Client: My target is a DUF3499 family protein from Cryobacterium: MTFRPCSRVACLEPSVATLTFDYGESLAVLGPLSGRKEPHSFDLCSRHAERTSAPQGWQLMRHRLVADDPDQ

My starting design is a 90-residue minibinder: SSNKKAKFYKKVFKRLLKKLKKKDKKLYLALLLIYNVLFGDDDDESDEEVEKFVDGLSPEEAVEVALKIIVTAMGGSPEDVAAWKKAFKQ

Structure prediction before any mutation:
């Protein structure tokens, strides 16, 4: 597993999720950290993944493939 | 200290969003999503130099600058700019 820092500017936390979006469909998908980096994706730490929201007119789908985090 | 450049990019990007809001609503909403992911929404400051720079851009130039900021914020290469342009050319 390669260390990939959170895409949020000034965040140094390791990523646990990947946010992908499709412009044509106005759809954002938040799922587990992808196996490879895609141009239209953002890697996010747990905190910023949790706080991700979509603007009016977009849909945000959250996939949950990771076991429960006992610290949460 | 090193976050001065990031604050500048955030201000420029936010001004670009304002410029594009009435020109292309679909693109505006996509760029707003990206802005919120990369920069968050806690600190908004006006900046005269930023305003003069952005106000002088055509809509096409504003899109180019926004894409360059995205790629720069993500540590990408010029090839990533082309991929982003392609994604928005529907």
């Amino acid at each position: 597993m390669t260390f990939r820092p959170c895409s949020r500017v000034a965040c140094l936390e390791p990523s646990v999720a990947t946010l992908t979006f499709d412009y044509g469909e106005s759809l954002a998908v938040l799922g587990p950290l992808s196996g490879r980096k895609e141009p239209h994706s953002f890697d996010l730490c747990s905190r910023h993944a949790e706080r991700t929201s979509a603007p009016q007119g977009w849909q945000l789908m959250r996939h949950r493939l990771v076991a429960d985090d006992p610290d949460q | 200290s090193s976050n001065k450049k990031a604050k500048f990019y955030k201000k420029v990007f936010k001004r670009l969003l304002k410029k594009l809001k009435k020109k292309d609503k679909k693109l505006y909403l996509a760029l707003l999503l990206i802005y919120n992911v990369l920069f968050g929404d806690d600190d908004d400051e006006s900046d005269e130099e930023v305003e003069k720079f952005v106000d002088g851009l055509s809509p096409e130039e504003a899109v180019e600058v926004a894409l360059k900021i995205i790629v720069t914020a993500m540590g990408g290469s010029p090839e990533d700019v082309a991929a982003w342009k392609k994604a928005f050319k529907q």

Where do they meet?

Consultant: Binder helix 2 lies across target Phe21, Tyr23, Phe42, Pro55 and Trp58, ending by target Val9. Helix 4 touches target Phe42, and helix 5 sits around target His40 and Tyr23. All structures and binding effects here are computed, not measured. Each mutant is compared with the parent, the best design so far.

Client: Is the Leu33Ser, Met74His, Ala83Leu mutant worse at binding?

Consultant: Yes, it is predicted to be worse. In helix 2, Ser33 touches target Phe21 and Pro55 but loses Trp58. His74 in helix 4 adds a hydrogen bond to target Ser41, while Leu83 in helix 5 trades its bond with target His40 for contact with target Pro39. Reduced hydrophobic cover may explain it.

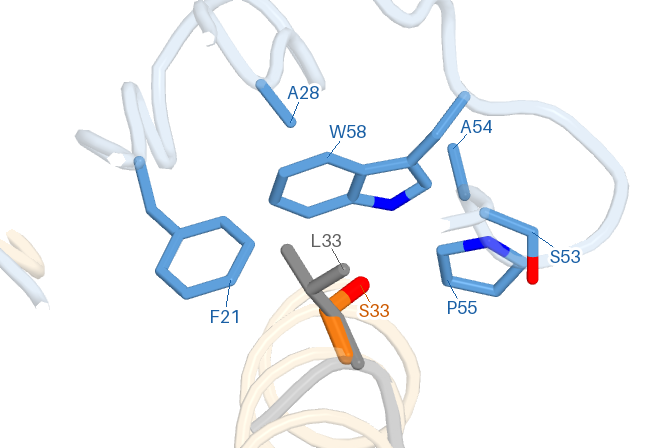
Leu33Ser near target Phe21, Pro55 and Trp58, with the old side chain gray, the new one orange and target residues blue. Each close-up shows one of several predicted models, with close polar atoms joined by dashes; the text goes by what most predictions agree on, which may be fewer bonds.

Client: How does Phe39Gln affect the favorability of binding?

Consultant: Predicted favorability goes down. At the end of helix 2, Gln39 still touches target Val9 and gains a backbone hydrogen bond to target Arg8. A polar amide probably covers the valine less well than a ring does.

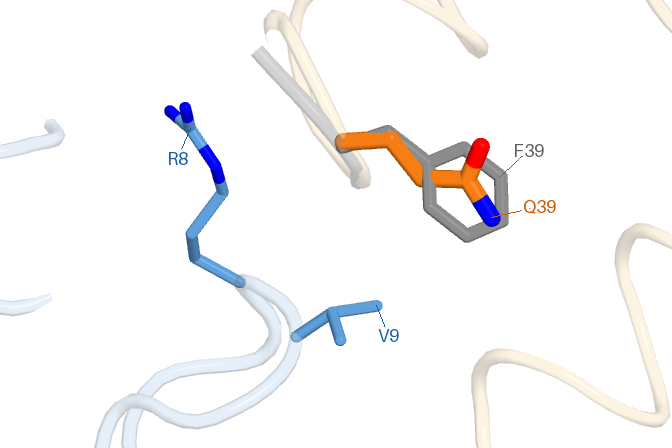
Phe39Gln beside target Arg8 and Val9.

Client: Do Leu27Val, Ile34Asn and Phe88Met make the association less stable?

Consultant: Yes, the modelled association is less stable. Val27 loses the backbone hydrogen bond to target Tyr23, and both Asn34 in helix 2 and Met88 in helix 5 let go of target Phe21. Asparagine likely suits this aromatic patch poorly, though its effect isn't isolated.

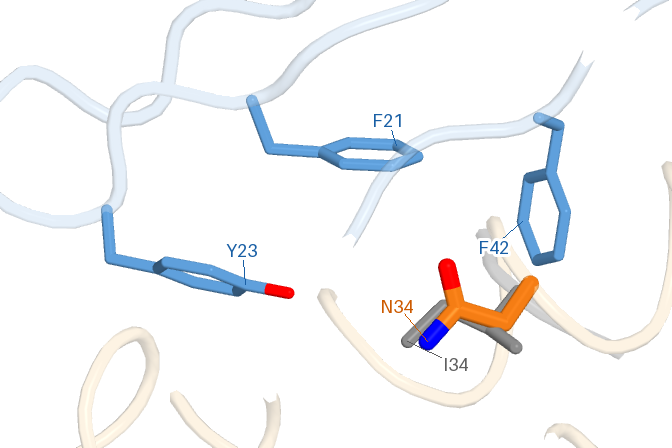
Ile34Asn with target Phe21, Tyr23 and Phe42.

Client: Does Ala87Phe lose or gain affinity?

Consultant: Neither, by prediction, so the parent stays. In helix 5, alanine touches only target His40, while phenylalanine also reaches target Phe21 and Tyr23. Binder Phe88 loses target Phe21, however, so one ring may simply take over from another.

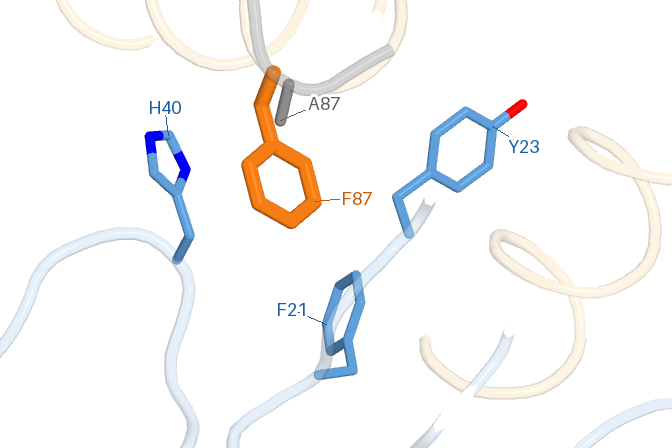
Ala87Phe among target Phe21, Tyr23 and His40.

Client: Is the Leu33Phe, Met74Gln, Ala87Phe mutant a weaker or stronger partner?

Consultant: Stronger, the predictions say, and it becomes the parent. Phe33 keeps leucine's contacts with target Pro55 and Trp58 and extends to target Leu19, Phe21, Ala28 and Thr52 through Ala54. Gln74 adds a hydrogen bond to target Ser7. Filling that pocket plausibly helps, but Phe33 can't be credited separately, even though Ala87Phe alone changes little.

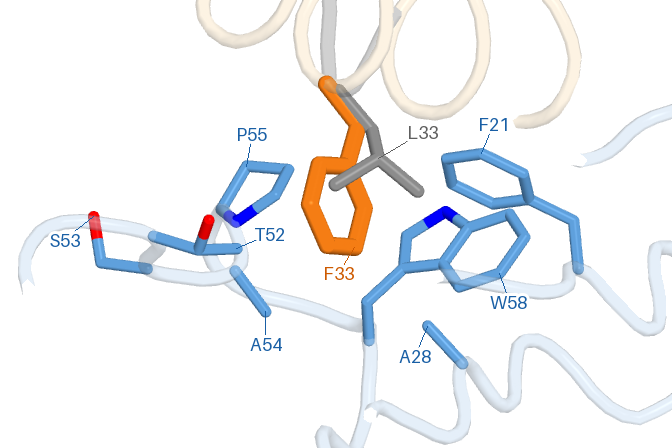
Leu33Phe amid target Phe21, Ala28, Pro55 and Trp58.

Client: Does the Leu32Met, Ile34Arg, Trp84Ala mutant outperform that parent?

Consultant: No, it is predicted to underperform by a wide margin. Met32 rests more fully on target Pro55, but Arg34 puts a charge against target Phe21 and Phe42. In helix 5, Ala84 gives up tryptophan's packing on target His40 and Phe42. Burying a charge and removing a large ring could both be costly.

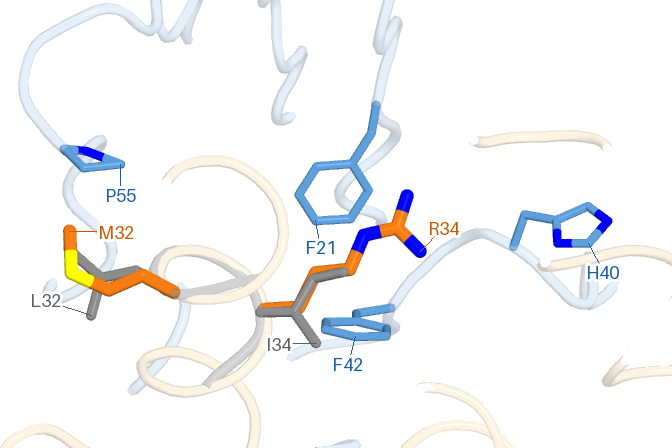
Ile34Arg and Leu32Met with target Phe21, His40, Phe42 and Pro55.

Client: Is the Phe33Arg, Val37Ile mutant worse at binding?

Consultant: Yes, computed binding is worse. Arg33 hydrogen-bonds to target Ser53 but abandons much of the pocket, including target Ala28 and Trp58. Ile37, a helical turn away, adds target Leu19 and Phe21, which apparently doesn't make up for the ring.

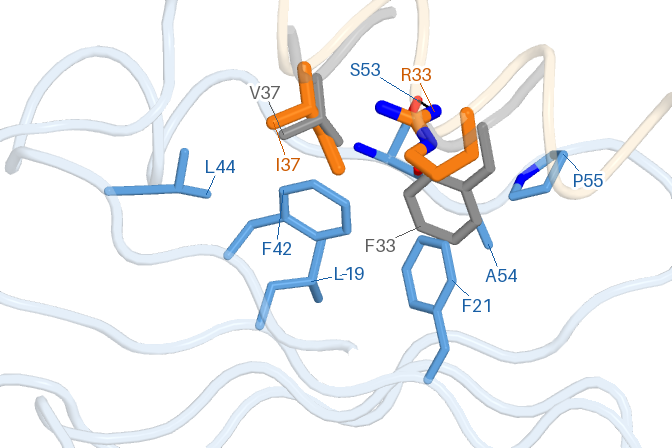
Phe33Arg and Val37Ile near target Leu19, Phe21, Ser53 and Pro55.

Client: What does Ala83Asp do to the thermodynamic favorability of binding?

Consultant: It goes up in the predictions, and Asp83 is carried forward. Both residues hydrogen-bond to target His40 through their backbone, so the contacts don't explain the gain. An acid near that histidine might be electrostatically helpful.

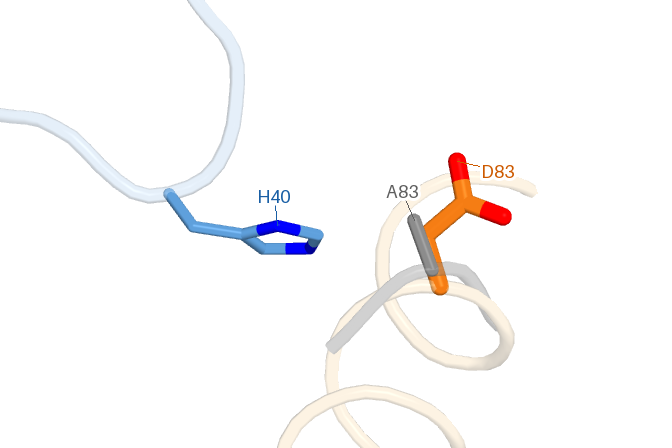
Ala83Asp beside target His40.

Client: Does Leu29Asn destabilize the association?

Consultant: No, predicted stability is about the same, and Leu29 stays. This helix 2 leucine only grazes target Pro55, Gln56 and Trp58. Asparagine bonds to the backbone of target Gln56, perhaps gaining no more than it gives up with water.

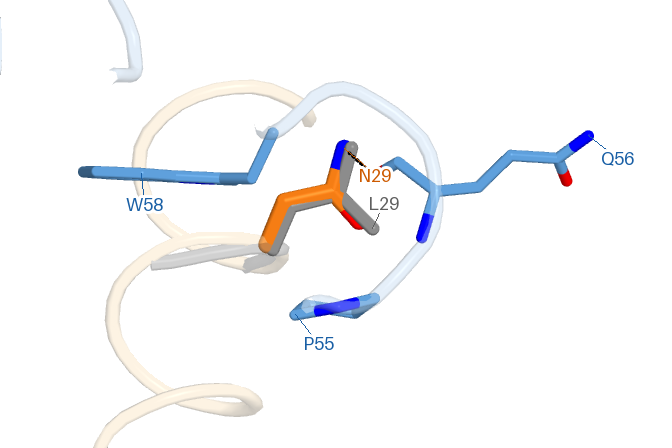
Leu29Asn by target Pro55, Gln56 and Trp58.

Client: Is affinity lost or gained with Leu29Asp, Phe33Met and Val37Leu?

Consultant: Predicted affinity is lost. Asp29 settles against target Pro55 and Trp58, and Leu37 reaches further, including to target Leu44, but Met33 loses target Thr52, Ser53 and Trp58. A flexible chain may fill the pocket less well than a ring, and aspartate may suit its nonpolar neighbors poorly.

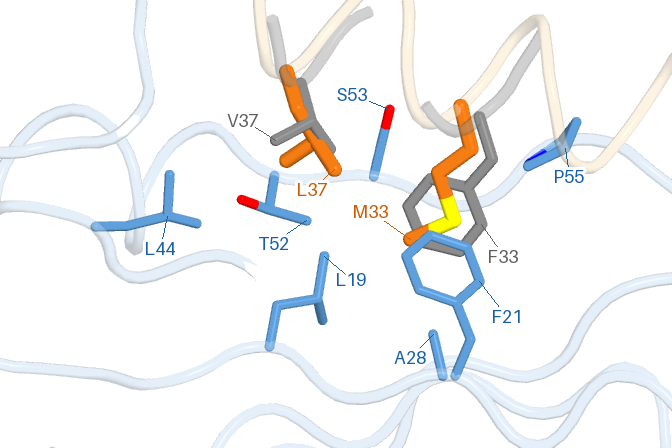
Phe33Met and Val37Leu with target Leu19, Phe21, Leu44 and Pro55.

Client: Do Lys26Arg and Ala30Gly make a weaker or stronger partner?

Consultant: A stronger one, as modelled, and both helix 2 replacements join the parent. Arg26 keeps lysine's contact with target Tyr23 and adds a hydrogen bond to its backbone. Gly30 loses alanine's packing on that tyrosine and only brushes target Trp58. The new bond or the extra room could be responsible.

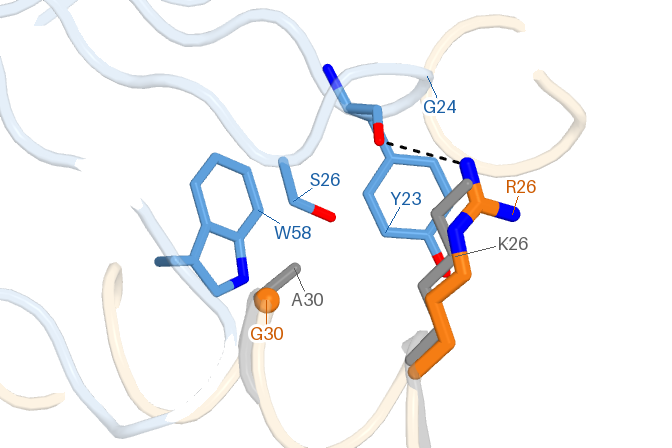
Lys26Arg and Ala30Gly near target Tyr23, Gly24 and Trp58.

Client: Does the Leu29Val, Ile70Val, Gln74Phe mutant outperform the parent?

Consultant: No, it is expected to underperform. Val29 gains packing on target Pro55, but Val70 hardly reaches target Phe42, and Phe74 makes no lasting contact. Both parent residues in helix 4 lean on target Phe42, so uncovering it is a likely cost.

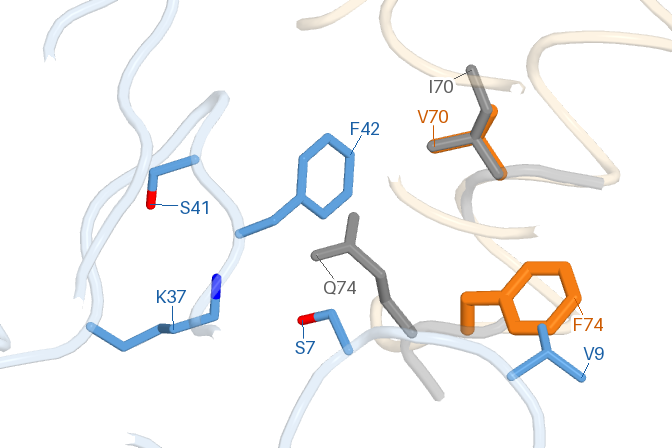
Gln74Phe and Ile70Val with target Ser7, Ser41 and Phe42.

Client: Is binding worse with Arg26Lys, Phe87Val and Phe88Leu?

Consultant: Yes, it is predicted to be far worse. Lys26 bonds to target Gly24 instead of Tyr23, Val87 falls short of target Phe21, and binder Asp83 loses its bond to target His40. Leu88 still touches target Tyr23, but the smaller side chains probably cover this aromatic surface less well.

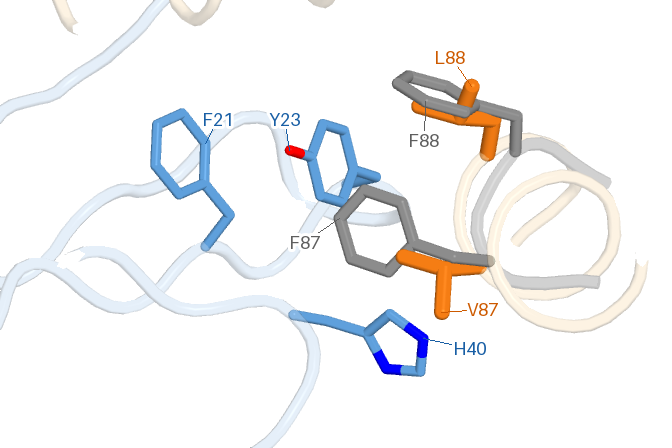
Phe87Val and Phe88Leu by target Phe21, Tyr23 and His40.

Client: How is the favorability of binding affected by Ala6Phe?

Consultant: It is essentially unaffected in the predictions, so Ala6 stays. From helix 1, phenylalanine rests on target Val9, which alanine only skims. Binder Phe39 already covers that valine, perhaps leaving little to gain.

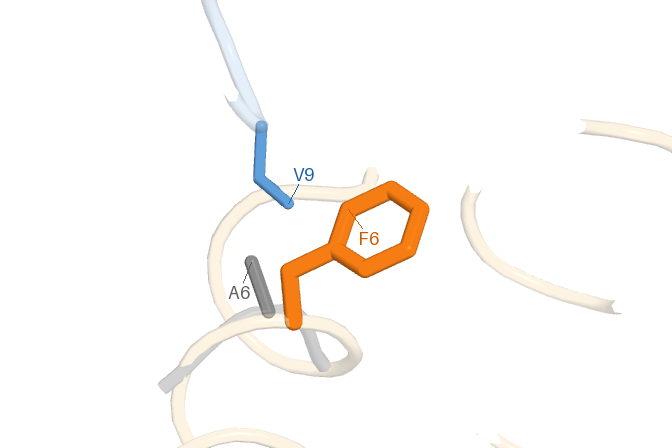
Ala6Phe beside target Val9.

Client: Do Leu27Phe, Gly30Phe and Trp84Tyr make the complex less stable?

Consultant: Yes, much less stable, as computed. Phe27 adds packing on target Tyr23, and Phe30 on target Phe21, Tyr23 and Trp58, yet binder Phe87 loses that tyrosine. Tyr84 bonds to the backbone of target Pro39 but loses target Phe42. The added bulk may displace helix 5, and tyrosine may not span what tryptophan does.

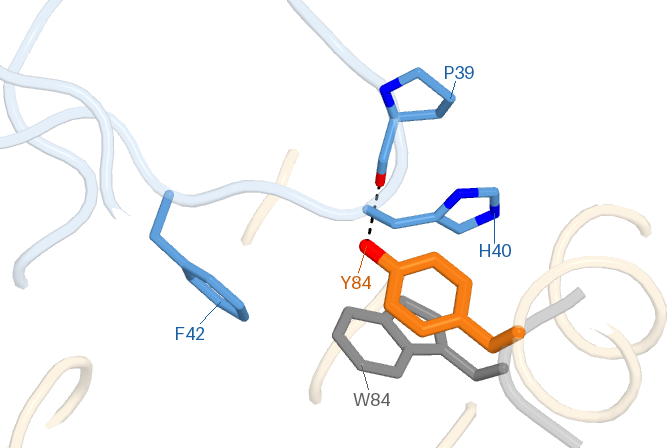
Trp84Tyr with target Pro39, His40 and Phe42.

Client: Does the Arg26Gln, Gln74Asn, Phe87Gly mutant lose or gain affinity?

Consultant: It loses a great deal of predicted affinity. Gln26 stays on target Tyr23, and Asn74 gains hydrogen bonds to target Ser7, Lys37 and Ser41. Gly87, though, gives up the ring's packing on target Phe21, Tyr23 and His40 and may loosen its helix. The polar gains apparently can't compensate.

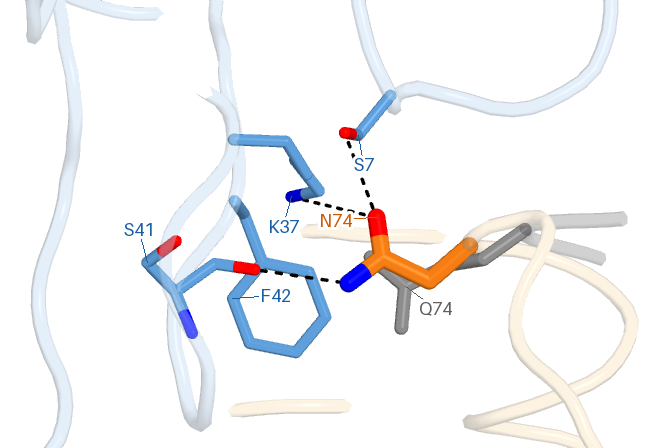
Gln74Asn among target Ser7, Lys37, Ser41 and Phe42.

Client: Is the Phe88Ala mutant a weaker or stronger partner?

Consultant: Far weaker, by prediction. Phenylalanine lies against target Tyr23, which alanine scarcely reaches, and binder Val37 also loses its backbone bond to target Arg8. This lone replacement shows that the ring matters, possibly by bracing the binder as well as covering the tyrosine.

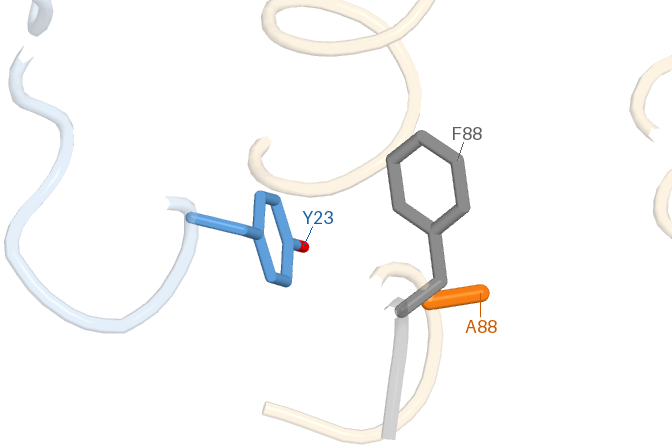
Phe88Ala beside target Tyr23.

Client: Does the Leu29Phe, Gly40Ser, Phe87Met mutant outperform the parent?

Consultant: No, its modelled binding is poorer. Phe29 meets target Gln56, while Ser40, in a binder loop, stays as marginal to target Arg8 as glycine. Met87 keeps the ring's partners, though binder Val37 loses its bond to target Arg8. Methionine may match aromatic neighbors less well, but the contacts don't settle the cause.

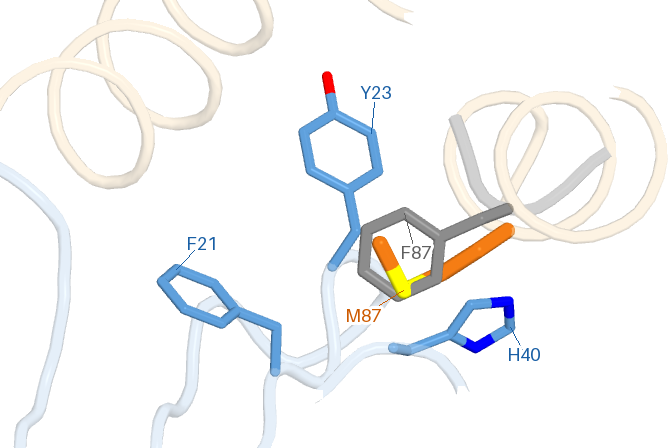
Phe87Met with target Phe21, Tyr23 and His40.

Client: Which design is best overall?

Consultant: The one carrying Lys26Arg, Ala30Gly, Leu33Phe, Met74Gln, Ala83Asp and Ala87Phe. It is predicted to bind far better than the start, with a confidently modelled interface: SSNKKAKFYKKVFKRLLKKLKKKDKRLYLGLLFIYNVLFGDDDDESDEEVEKFVDGLSPEEAVEVALKIIVTAQGGSPEDVADWKKFFKQ

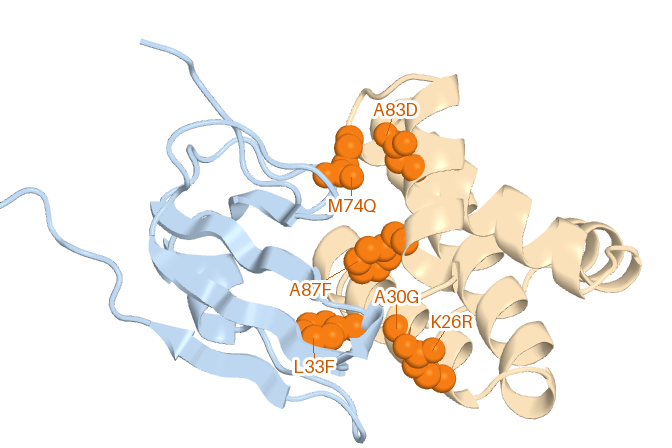
The final complex, with the target pale blue, the binder pale orange and side chains that differ from the start as orange spheres.

Client: What does this target want from a binder?

Consultant: The predictions favor hydrophobic, largely aromatic cover. On helix 2, that means Phe33 in the pocket between target Phe21, Pro55 and Trp58, aliphatic Ile34, Val37 and Leu38 against target Phe42, and Phe39 on target Val9. On helix 5, it means Trp84, Phe87 and Phe88 across target Phe42, His40, Phe21 and Tyr23, with Asp83 beside the histidine. They also favor Arg26 bonding to target Tyr23, a small residue at binder position 30, and Ile70 and Gln74 on target Phe42. Single replacements support Phe39, Asp83 and Phe88; the rest is inferred from combinations or contacts.

The predictions argue against shrinking the helix 5 rings, putting polar or charged side chains at binder positions 33, 34 or 39, and crowding position 30. Extra contacts at positions 6 and 29 bring no clear predicted gain, and new hydrogen bonds are not expected to repay lost aromatic packing.